The target is the outer membrane lipoprotein carrier protein from Helicobacter fennelliae, possibly one domain of it.

Target sequence: MYKILVFILSINLLYGFGENIKSIEADFTQQTKSQDSTLTYKGHFYAKSNSKAKWIYTAPTHKEIYINDTLTIVYEPLLEQATIGKSRNNIDFLHILQQAKQIDKQTYNTTFENTTYTLTTKDNLPYTLEFHDEFDNQITITFSHIQINQTMQDEIFTFVPPPHIDIIQ
Starting binder, the first running best: ERRRTRRIIRRLAYLMRRLFQLEEDGGDIDEVAREIREVKREARNDEDAFRAVSYFLRNAGLNPLFQFFYFLLQLQ

Modelled complex:
Amino acid sequence: MYKILVFILSINLLYGFGENIKSIEADFTQQTKSQDSTLTYKGHFYAKSNSKAKWIYTAPTHKEIYINDTLTIVYEPLLEQATIGKSRNNIDFLHILQQAKQIDKQTYNTTFENTTYTLTTKDNLPYTLEFHDEFDNQITITFSHIQINQTMQDEIFTFVPPPHIDIIQ
Amino acid sequence: ERRRTRRIIRRLAYLMRRLFQLEEDGGDIDEVAREIREVKREARNDEDAFRAVSYFLRNAGLNPLFQFFYFLLQLQ
């Protein structure tokens, strides 16, 4: 009887971090460190399965980034523009969580599209994500107020252009 | 003309750098954002300038981590 219980607990320990995360919503703080400067941003983040993500930057200024698979839309309301493109270097956060391999008690890493991501956890939730972007800037994203597996409407991830903005393709 | 296009791009690079500084300092960006919109408006009347400005803005907008400062250095 105890052997069956131990086996069930062992099976649960074999699951990778993030395997059961189908959606995530969190506040974030981002530090971007280059040779000459460190920039700090704050915002709110959504992701769900099928490679949908939305990053809302609220400080220092308002910016929204919509990601659907490889399609990226960057909306900059104060500049009255939206930029539409295809990017290989978008962060697929749920894929990173699902592929991350444990290297320490609270540390995981993975490689996705030629970038190595280092994830730390706190209370079995994502805490920090670190990587270098294609310009060799060090990116550190810290998550807080995390909610997982809440129902998210697809409209969250849909950009509806306001009237009278420049569309840059 | 190529000289006018370079002047427009140099001004846009300056304004984007100033925008980043104001964002970092938590300053008011409204005037810089207005000047950036005016530079975009100036470029629309010149096909070479428009293509250069559109290419510049597309790369800046698609790099949400604000790496276009390094891209600007390569244009200068």

Structures and outcomes alike are computed, not measured: the effect of each swap is inferred from how a structure prediction model rates the interface.

### Step 1: K40S, L62A, L65Y

Q: Weaker or stronger: the binder with K40S, L62A and L65Y together, against the starting design?

A: Much weaker, by prediction, so the starting design stays the running best. In it, binder K40 (helix 2) hydrogen-bonds to target Q81 and the backbone of L79 and forms a salt bridge with D166. L62 (helix 3) packs against T72, while L65, in a loop, makes only slight contact. The new trio has no reliable modelled pose. Serine has no charge to replace lysine's, which probably hurts, but the three swaps can't be separated here.

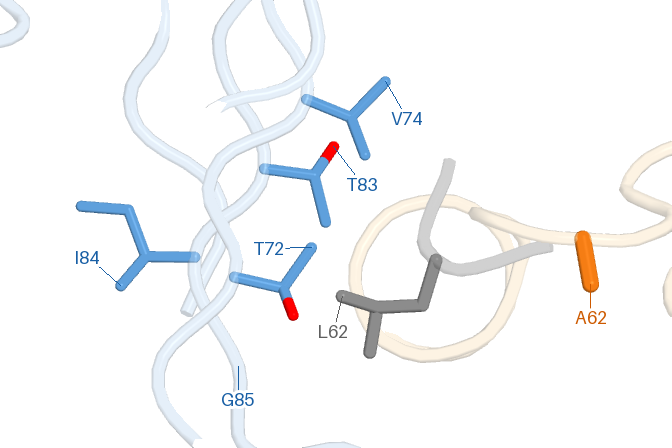
Close-up of L62A, laid onto the earlier design's pose, with the old side chain gray, the new one orange and target residues T72, V74, T83, I84 and G85 blue. In every panel, a dashed line is a polar contact in that particular model; the text goes by what most predictions agree on, which may be fewer bonds.

### Step 2: A33L

Q: How does A33L look for binding?

A: Poor; predicted binding deteriorates sharply, and the swap is dropped. A33 sits on binder helix 2, where its small side chain rests against target L78. Leucine is also greasy but much larger, so crowding is a likely reason. The model gives no dependable pose to confirm it.

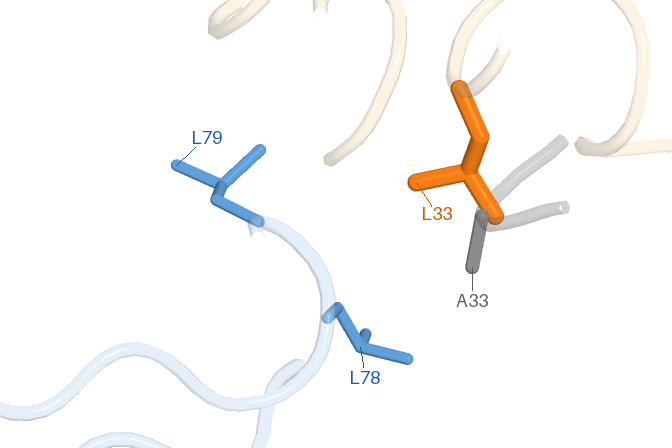
Close-up of A33L, with target residues L78 and L79.

### Step 3: E23R, K40R, R44E

Q: Do E23R, K40R and R44E together weaken the interaction between the binder and the target?

A: Yes, the model expects a much weaker interaction, and the running best is unchanged. Before the swaps, binder E23 (helix 1) hydrogen-bonds to target T61 and packs on P60 and T61, while K40 and R44 (helix 2) both pair with D166. No trustworthy pose shows what replaces these contacts. R44E puts a negative charge where a positive one faced D166, a likely source of repulsion. K40R keeps its positive charge, but its own effect stays hidden within the trio.

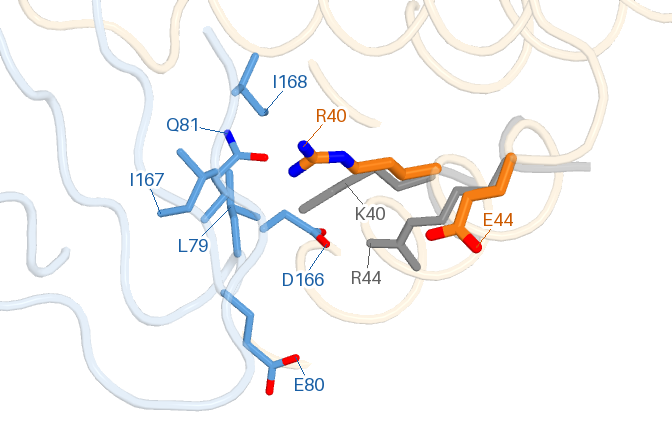
Close-up of K40R and R44E, laid onto the earlier design's pose, with target residues L79, E80, Q81, D166, I167 and I168.

### Step 4: R37S

Q: Is the effect of R37S on affinity positive, negative or null?

A: Negative, and strongly so, in the prediction; R37 stays. This helix 2 arginine forms a salt bridge with target E80, hydrogen-bonds to the backbone of L78, and packs on L79 and E80. Serine is short and uncharged, so it probably can't do all of this. The variant's own pose is too uncertain to read.

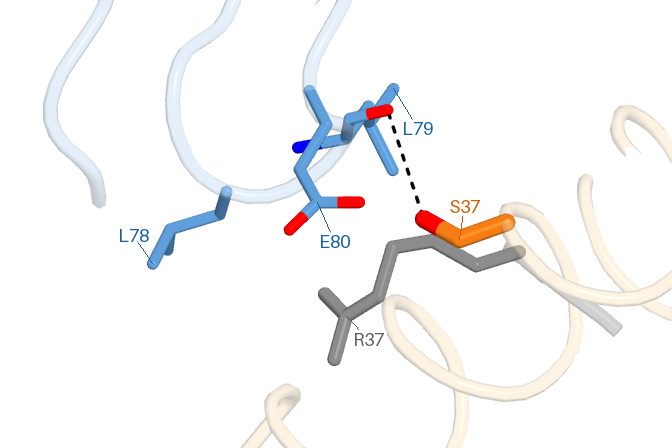
Close-up of R37S, with target residues L78, L79 and E80.

### Step 5: K40T

Q: Weaker or stronger: the binder with K40T alone?

A: Much weaker, as modelled, and the running best holds. K40 gives up its salt bridge with target D166 and its hydrogen bonds to Q81 and the L79 backbone. Threonine can still hydrogen-bond but carries no charge, which is the likely problem. Again, no pose can be trusted in detail.

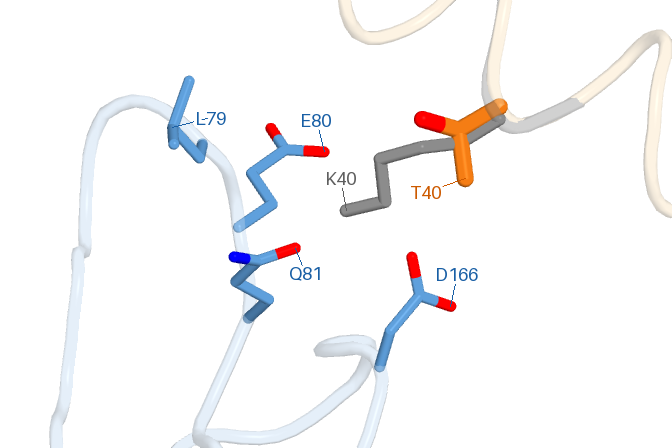
Close-up of K40T, laid onto the earlier design's pose, with target residues L79, E80, Q81 and D166.

### Step 6: K40N

Q: How does K40N look for binding?

A: Poor; predicted binding deteriorates, though less drastically than with K40T. The swap isn't kept. Asparagine is polar, yet it too lacks the positive charge that pairs with target D166, a plausible reason for the loss. The modelled pose is too unsure to say which hydrogen bonds survive.

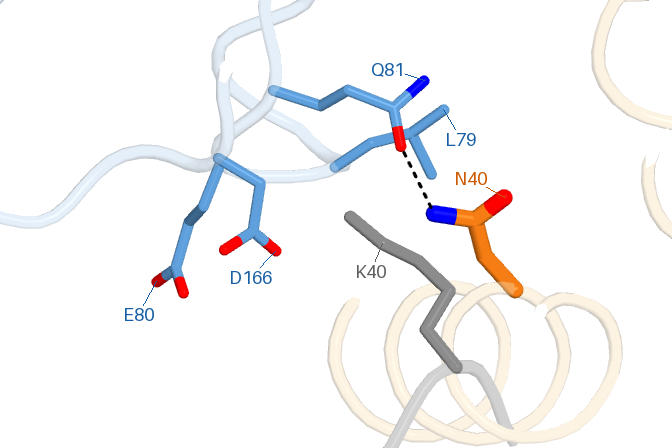
Close-up of K40N, with target residues L79, E80, Q81 and D166.

### Step 7: E24K

Q: Does E24K weaken the interaction between the binder and the target?

A: No, the interaction tightens in the prediction, and E24K joins the running best. Residue 24, on binder helix 1, packs on target L39 both before and after, so its own contact doesn't explain the gain. Elsewhere, the L62 backbone now hydrogen-bonds to S87, L65 packs on I91 and Y70 on F135, while N63 loses F135. Whether these shifts cause the improvement is unclear.

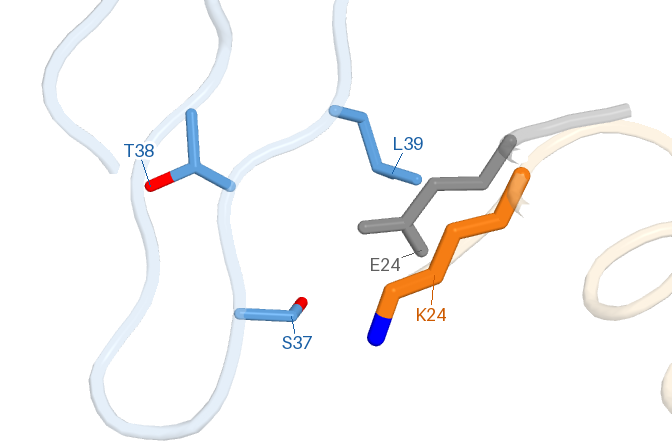
Close-up of E24K, with target residues S37, T38 and L39.

### Step 8: R58E

Q: Is the effect of R58E on affinity positive, negative or null?

A: Negative, by a large margin, in the prediction; the running best keeps R58. This helix 3 arginine packs on target T83, I168 and Q169. Glutamate is shorter and reverses the charge, and either change could hurt. With no dependable pose, the contacts can't settle which.

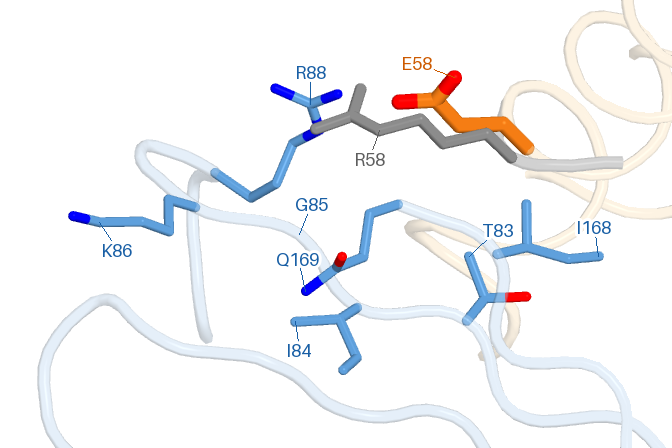
Close-up of R58E, with target residues T83, I84, G85, K86, R88, I168 and Q169.

### Step 9: L19Y, L65P, F66G

Q: Weaker or stronger: the binder with L19Y, L65P and F66G together?

A: Stronger, the model predicts, and all three swaps are carried forward. On binder helix 1, Y19 now packs on target L79, which L19 hardly reached. The loop gives up contacts: L65 loses a backbone hydrogen bond to Q30 and packing on Y57 and I91, and F66 loses F131 and I139. P65 only grazes L39 and Y41, and G66 has no lasting contact. The binder also shifts, with K40 now packing on D166. The larger, aromatic tyrosine may help, but nothing isolates it from the loop swaps.

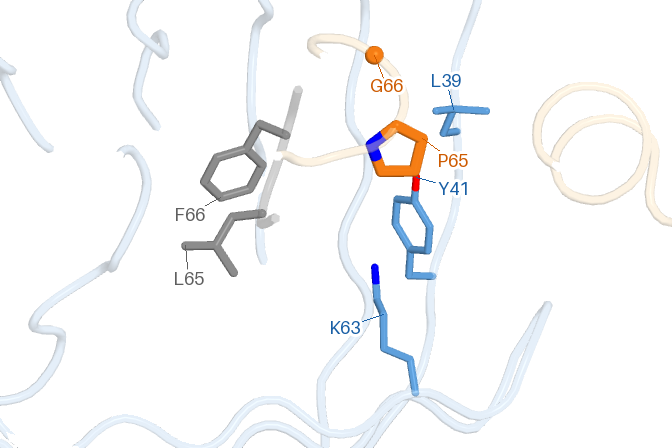
Close-up of L65P and F66G, with the old binder laid onto the new pose and target residues L39, Y41 and K63.

### Step 10: R58I

Q: How does R58I look for binding?

A: Poor; binding is predicted to deteriorate, and R58 remains. The contacts don't explain it: I58 still packs on target T83 and Q169, and adds I168. The pose shifts, and arginine's positive charge is gone, which may matter even though no salt bridge is seen here.

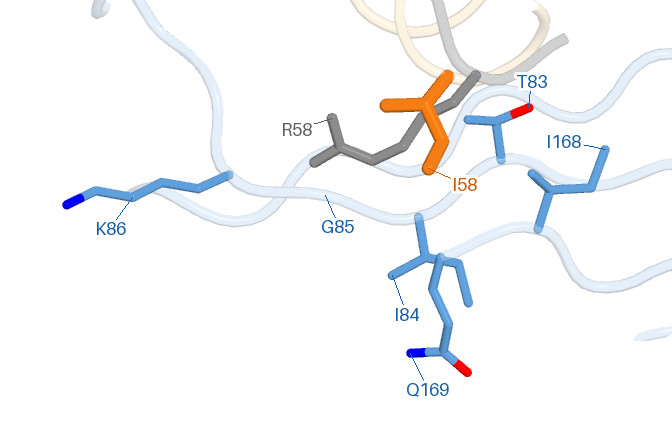
Close-up of R58I, with target residues T83, I84, G85, K86, I168 and Q169.

### Step 11: E23W, N63W, P64H

Q: Do E23W, N63W and P64H together weaken the interaction between the binder and the target?

A: Yes, greatly, according to the model, so none is kept. E23 packs on target P60 and T61 and hydrogen-bonds to T61. Loop residues N63 and P64 have little or no contact to lose. Tryptophan at 23 is bulky and uncharged, perhaps a poor substitute for glutamate, but the pose is unreliable and the swaps are untested singly.

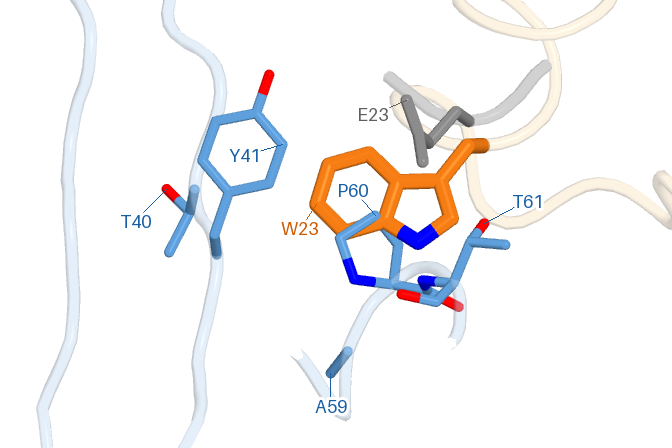
Close-up of E23W, laid onto the earlier design's pose, with target residues T40, Y41, A59, P60 and T61.

### Step 12: G61A

Q: Is the effect of G61A on affinity positive, negative or null?

A: Positive, in the prediction, and A61 enters the running best. On binder helix 3, G61 only skims the target, whereas A61 packs on T83. As the pose shifts, the K40 side chain gains a hydrogen bond to the E80 backbone, and R58 gains one to the I84 backbone plus packing on I168. I29 loses L78. The added methyl group probably fills a little space without crowding.

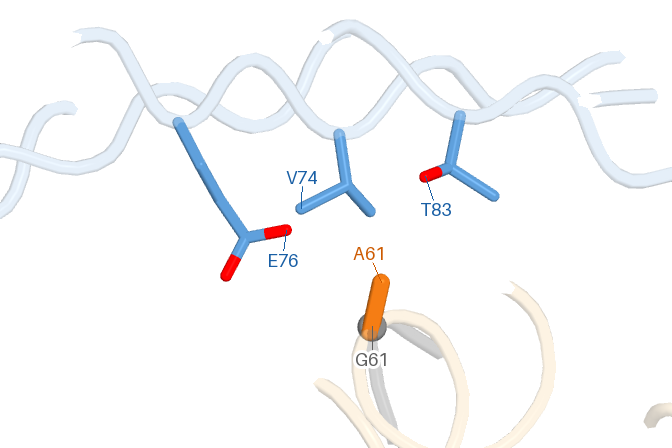
Close-up of G61A, with target residues V74, E76 and T83.

### Step 13: I29Q, R58I, Q67S

Q: Weaker or stronger: the binder with I29Q, R58I and Q67S together?

A: Neither; predicted binding is about the same, and the running best stands. On helix 2, Q29 hydrogen-bonds to target T61 and packs on T61 and L78. I58 keeps its packing but loses the hydrogen bond to the I84 backbone, and S67, in a loop, loses Y41. A61 and L62 gain contacts as the pose shifts, while K40 loses the E80 backbone. Gains and losses may roughly cancel.

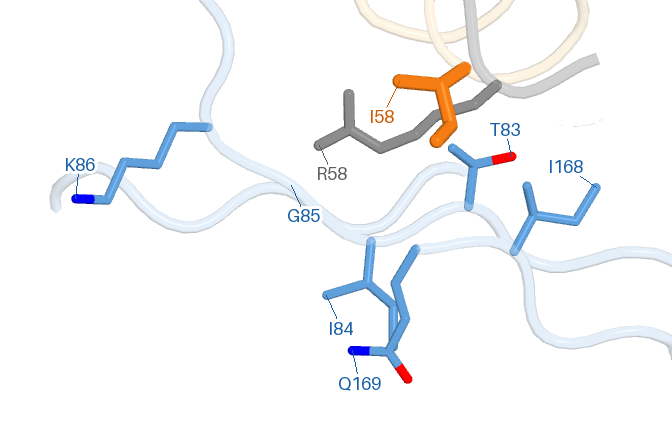
Close-up of R58I, with target residues T83, I84, G85, K86, I168 and Q169.

### Step 14: R37E, A61V, Y70H

Q: How does the combination of R37E, A61V and Y70H look for binding?

A: Poor; predicted binding deteriorates severely, and nothing is kept. R37 pairs with target E80, A61 packs on T83, and Y70 (helix 4) hydrogen-bonds to E134 and packs on E134 and F135. R37E sets negative against negative, a likely source of repulsion at E80. The shares of A61V and Y70H can't be told apart, and no pose is dependable.

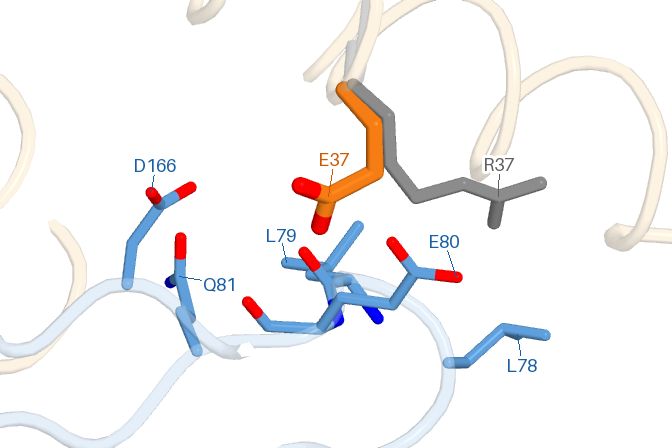
Close-up of R37E, laid onto the earlier design's pose, with target residues L78, L79, E80, Q81 and D166.

### Step 15: Y19Q, K40L, L62M

Q: Do Y19Q, K40L and L62M together weaken the interaction between the binder and the target?

A: Yes, the modelled interaction is much weaker, and the running best stays. Q19 hardly touches target L79, where Y19 packs. L40 still packs on D166 but loses the salt bridge and every hydrogen bond. M62 keeps T83 and G85 and adds T72 and V74, so extra packing there doesn't rescue the set. Losing lysine's charge is a likely contributor.

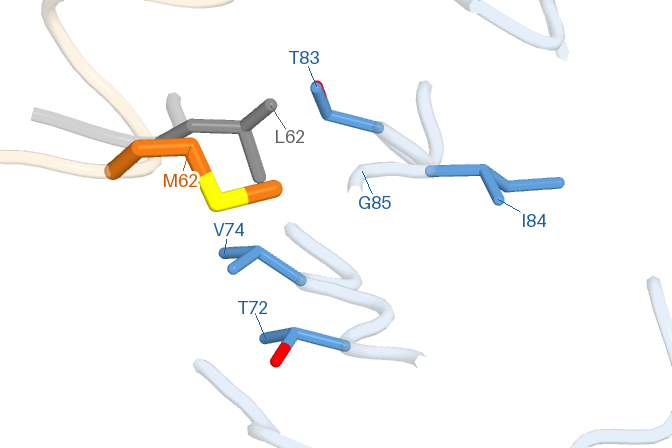
Close-up of L62M, with target residues T72, V74, T83, I84 and G85.

### Step 16: K40F, R58I, Q67S

Q: Is the combined effect of K40F, R58I and Q67S on affinity positive, negative or null?

A: Negative, by prediction, and the running best is unchanged. F40 packs on target D166 and I168 but loses K40's salt bridge and hydrogen bonds. Binder R41 picks up salt bridges with E80 and D166, and S67 gains contacts with D133, F135 and N137. R58I and Q67S also appeared in step 13 without a net loss, so K40F is a suspect, though I29Q was present there too.

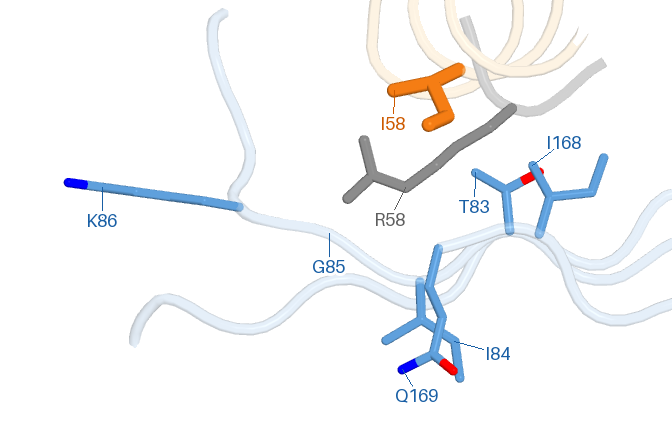
Close-up of R58I, with target residues T83, I84, G85, K86, I168 and Q169.

### Step 17: K40V

Q: Weaker or stronger: the binder with K40V alone?

A: Much weaker, in the prediction, so K40 stays. V40 only brushes target Q81 and D166, and the salt bridge and hydrogen bonds are gone. Valine is short and uncharged, so it probably can't stand in for lysine. The pose shifts too, and R58 loses the I84 backbone and I168.

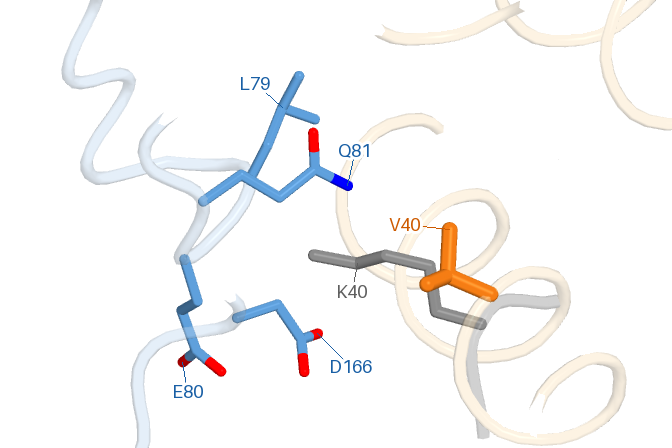
Close-up of K40V, with target residues L79, E80, Q81 and D166.

### The overall best

The best design is the one reached at step 12, carrying L19Y, E24K, G61A, L65P and F66G. Its predicted binding is far stronger than the starting design's.

Final binder: ERRRTRRIIRRLAYLMRRYFQLEKDGGDIDEVAREIREVKREARNDEDAFRAVSYFLRNAALNPPGQFFYFLLQLQ

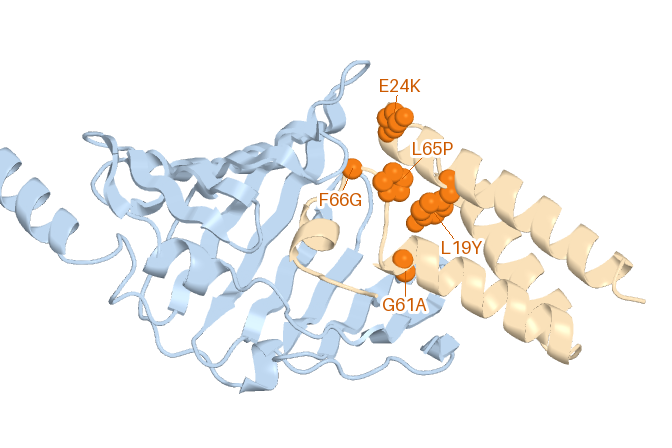
The whole final complex, with the target pale blue, the binder pale orange and the side chains that differ from the start shown as orange spheres.

### What this target wants from a binder

The predictions favor a positively charged helix 2 facing target E80 and D166. Lysine at 40 is the clearest case: S, T, N, L, F and V all fare worse, alone or in company, and arginine was tried only alongside other swaps. Arginine at 37 looks similarly valuable, since R37S alone is costly. R44 also pairs with D166, but its reversal was never tested alone.

Small side chains suit two spots: alanine at 33, against L78, where leucine does badly, and alanine at 61, against T83, where it improves on glycine. Arginine is favored at 58 over glutamate or isoleucine when each is swapped alone, though the isoleucine contacts don't show why. Lysine at 24 is favored over glutamate, also without a clear contact reason.

Other lessons are looser. Tyrosine at 19 packs on L79, but it arrived with two loop swaps. Glutamate at 23 contacts P60 and T61, and its replacements failed only in groups. On helix 4, F68, F69, F71 and L72 pack on largely greasy and aromatic target residues, including W55, I65 and F131. No swap tested them, so keeping them greasy is a sensible default, not a demonstrated rule.

What to avoid, on these predictions, is removing the charge at 40 or 37, or adding bulk at 33.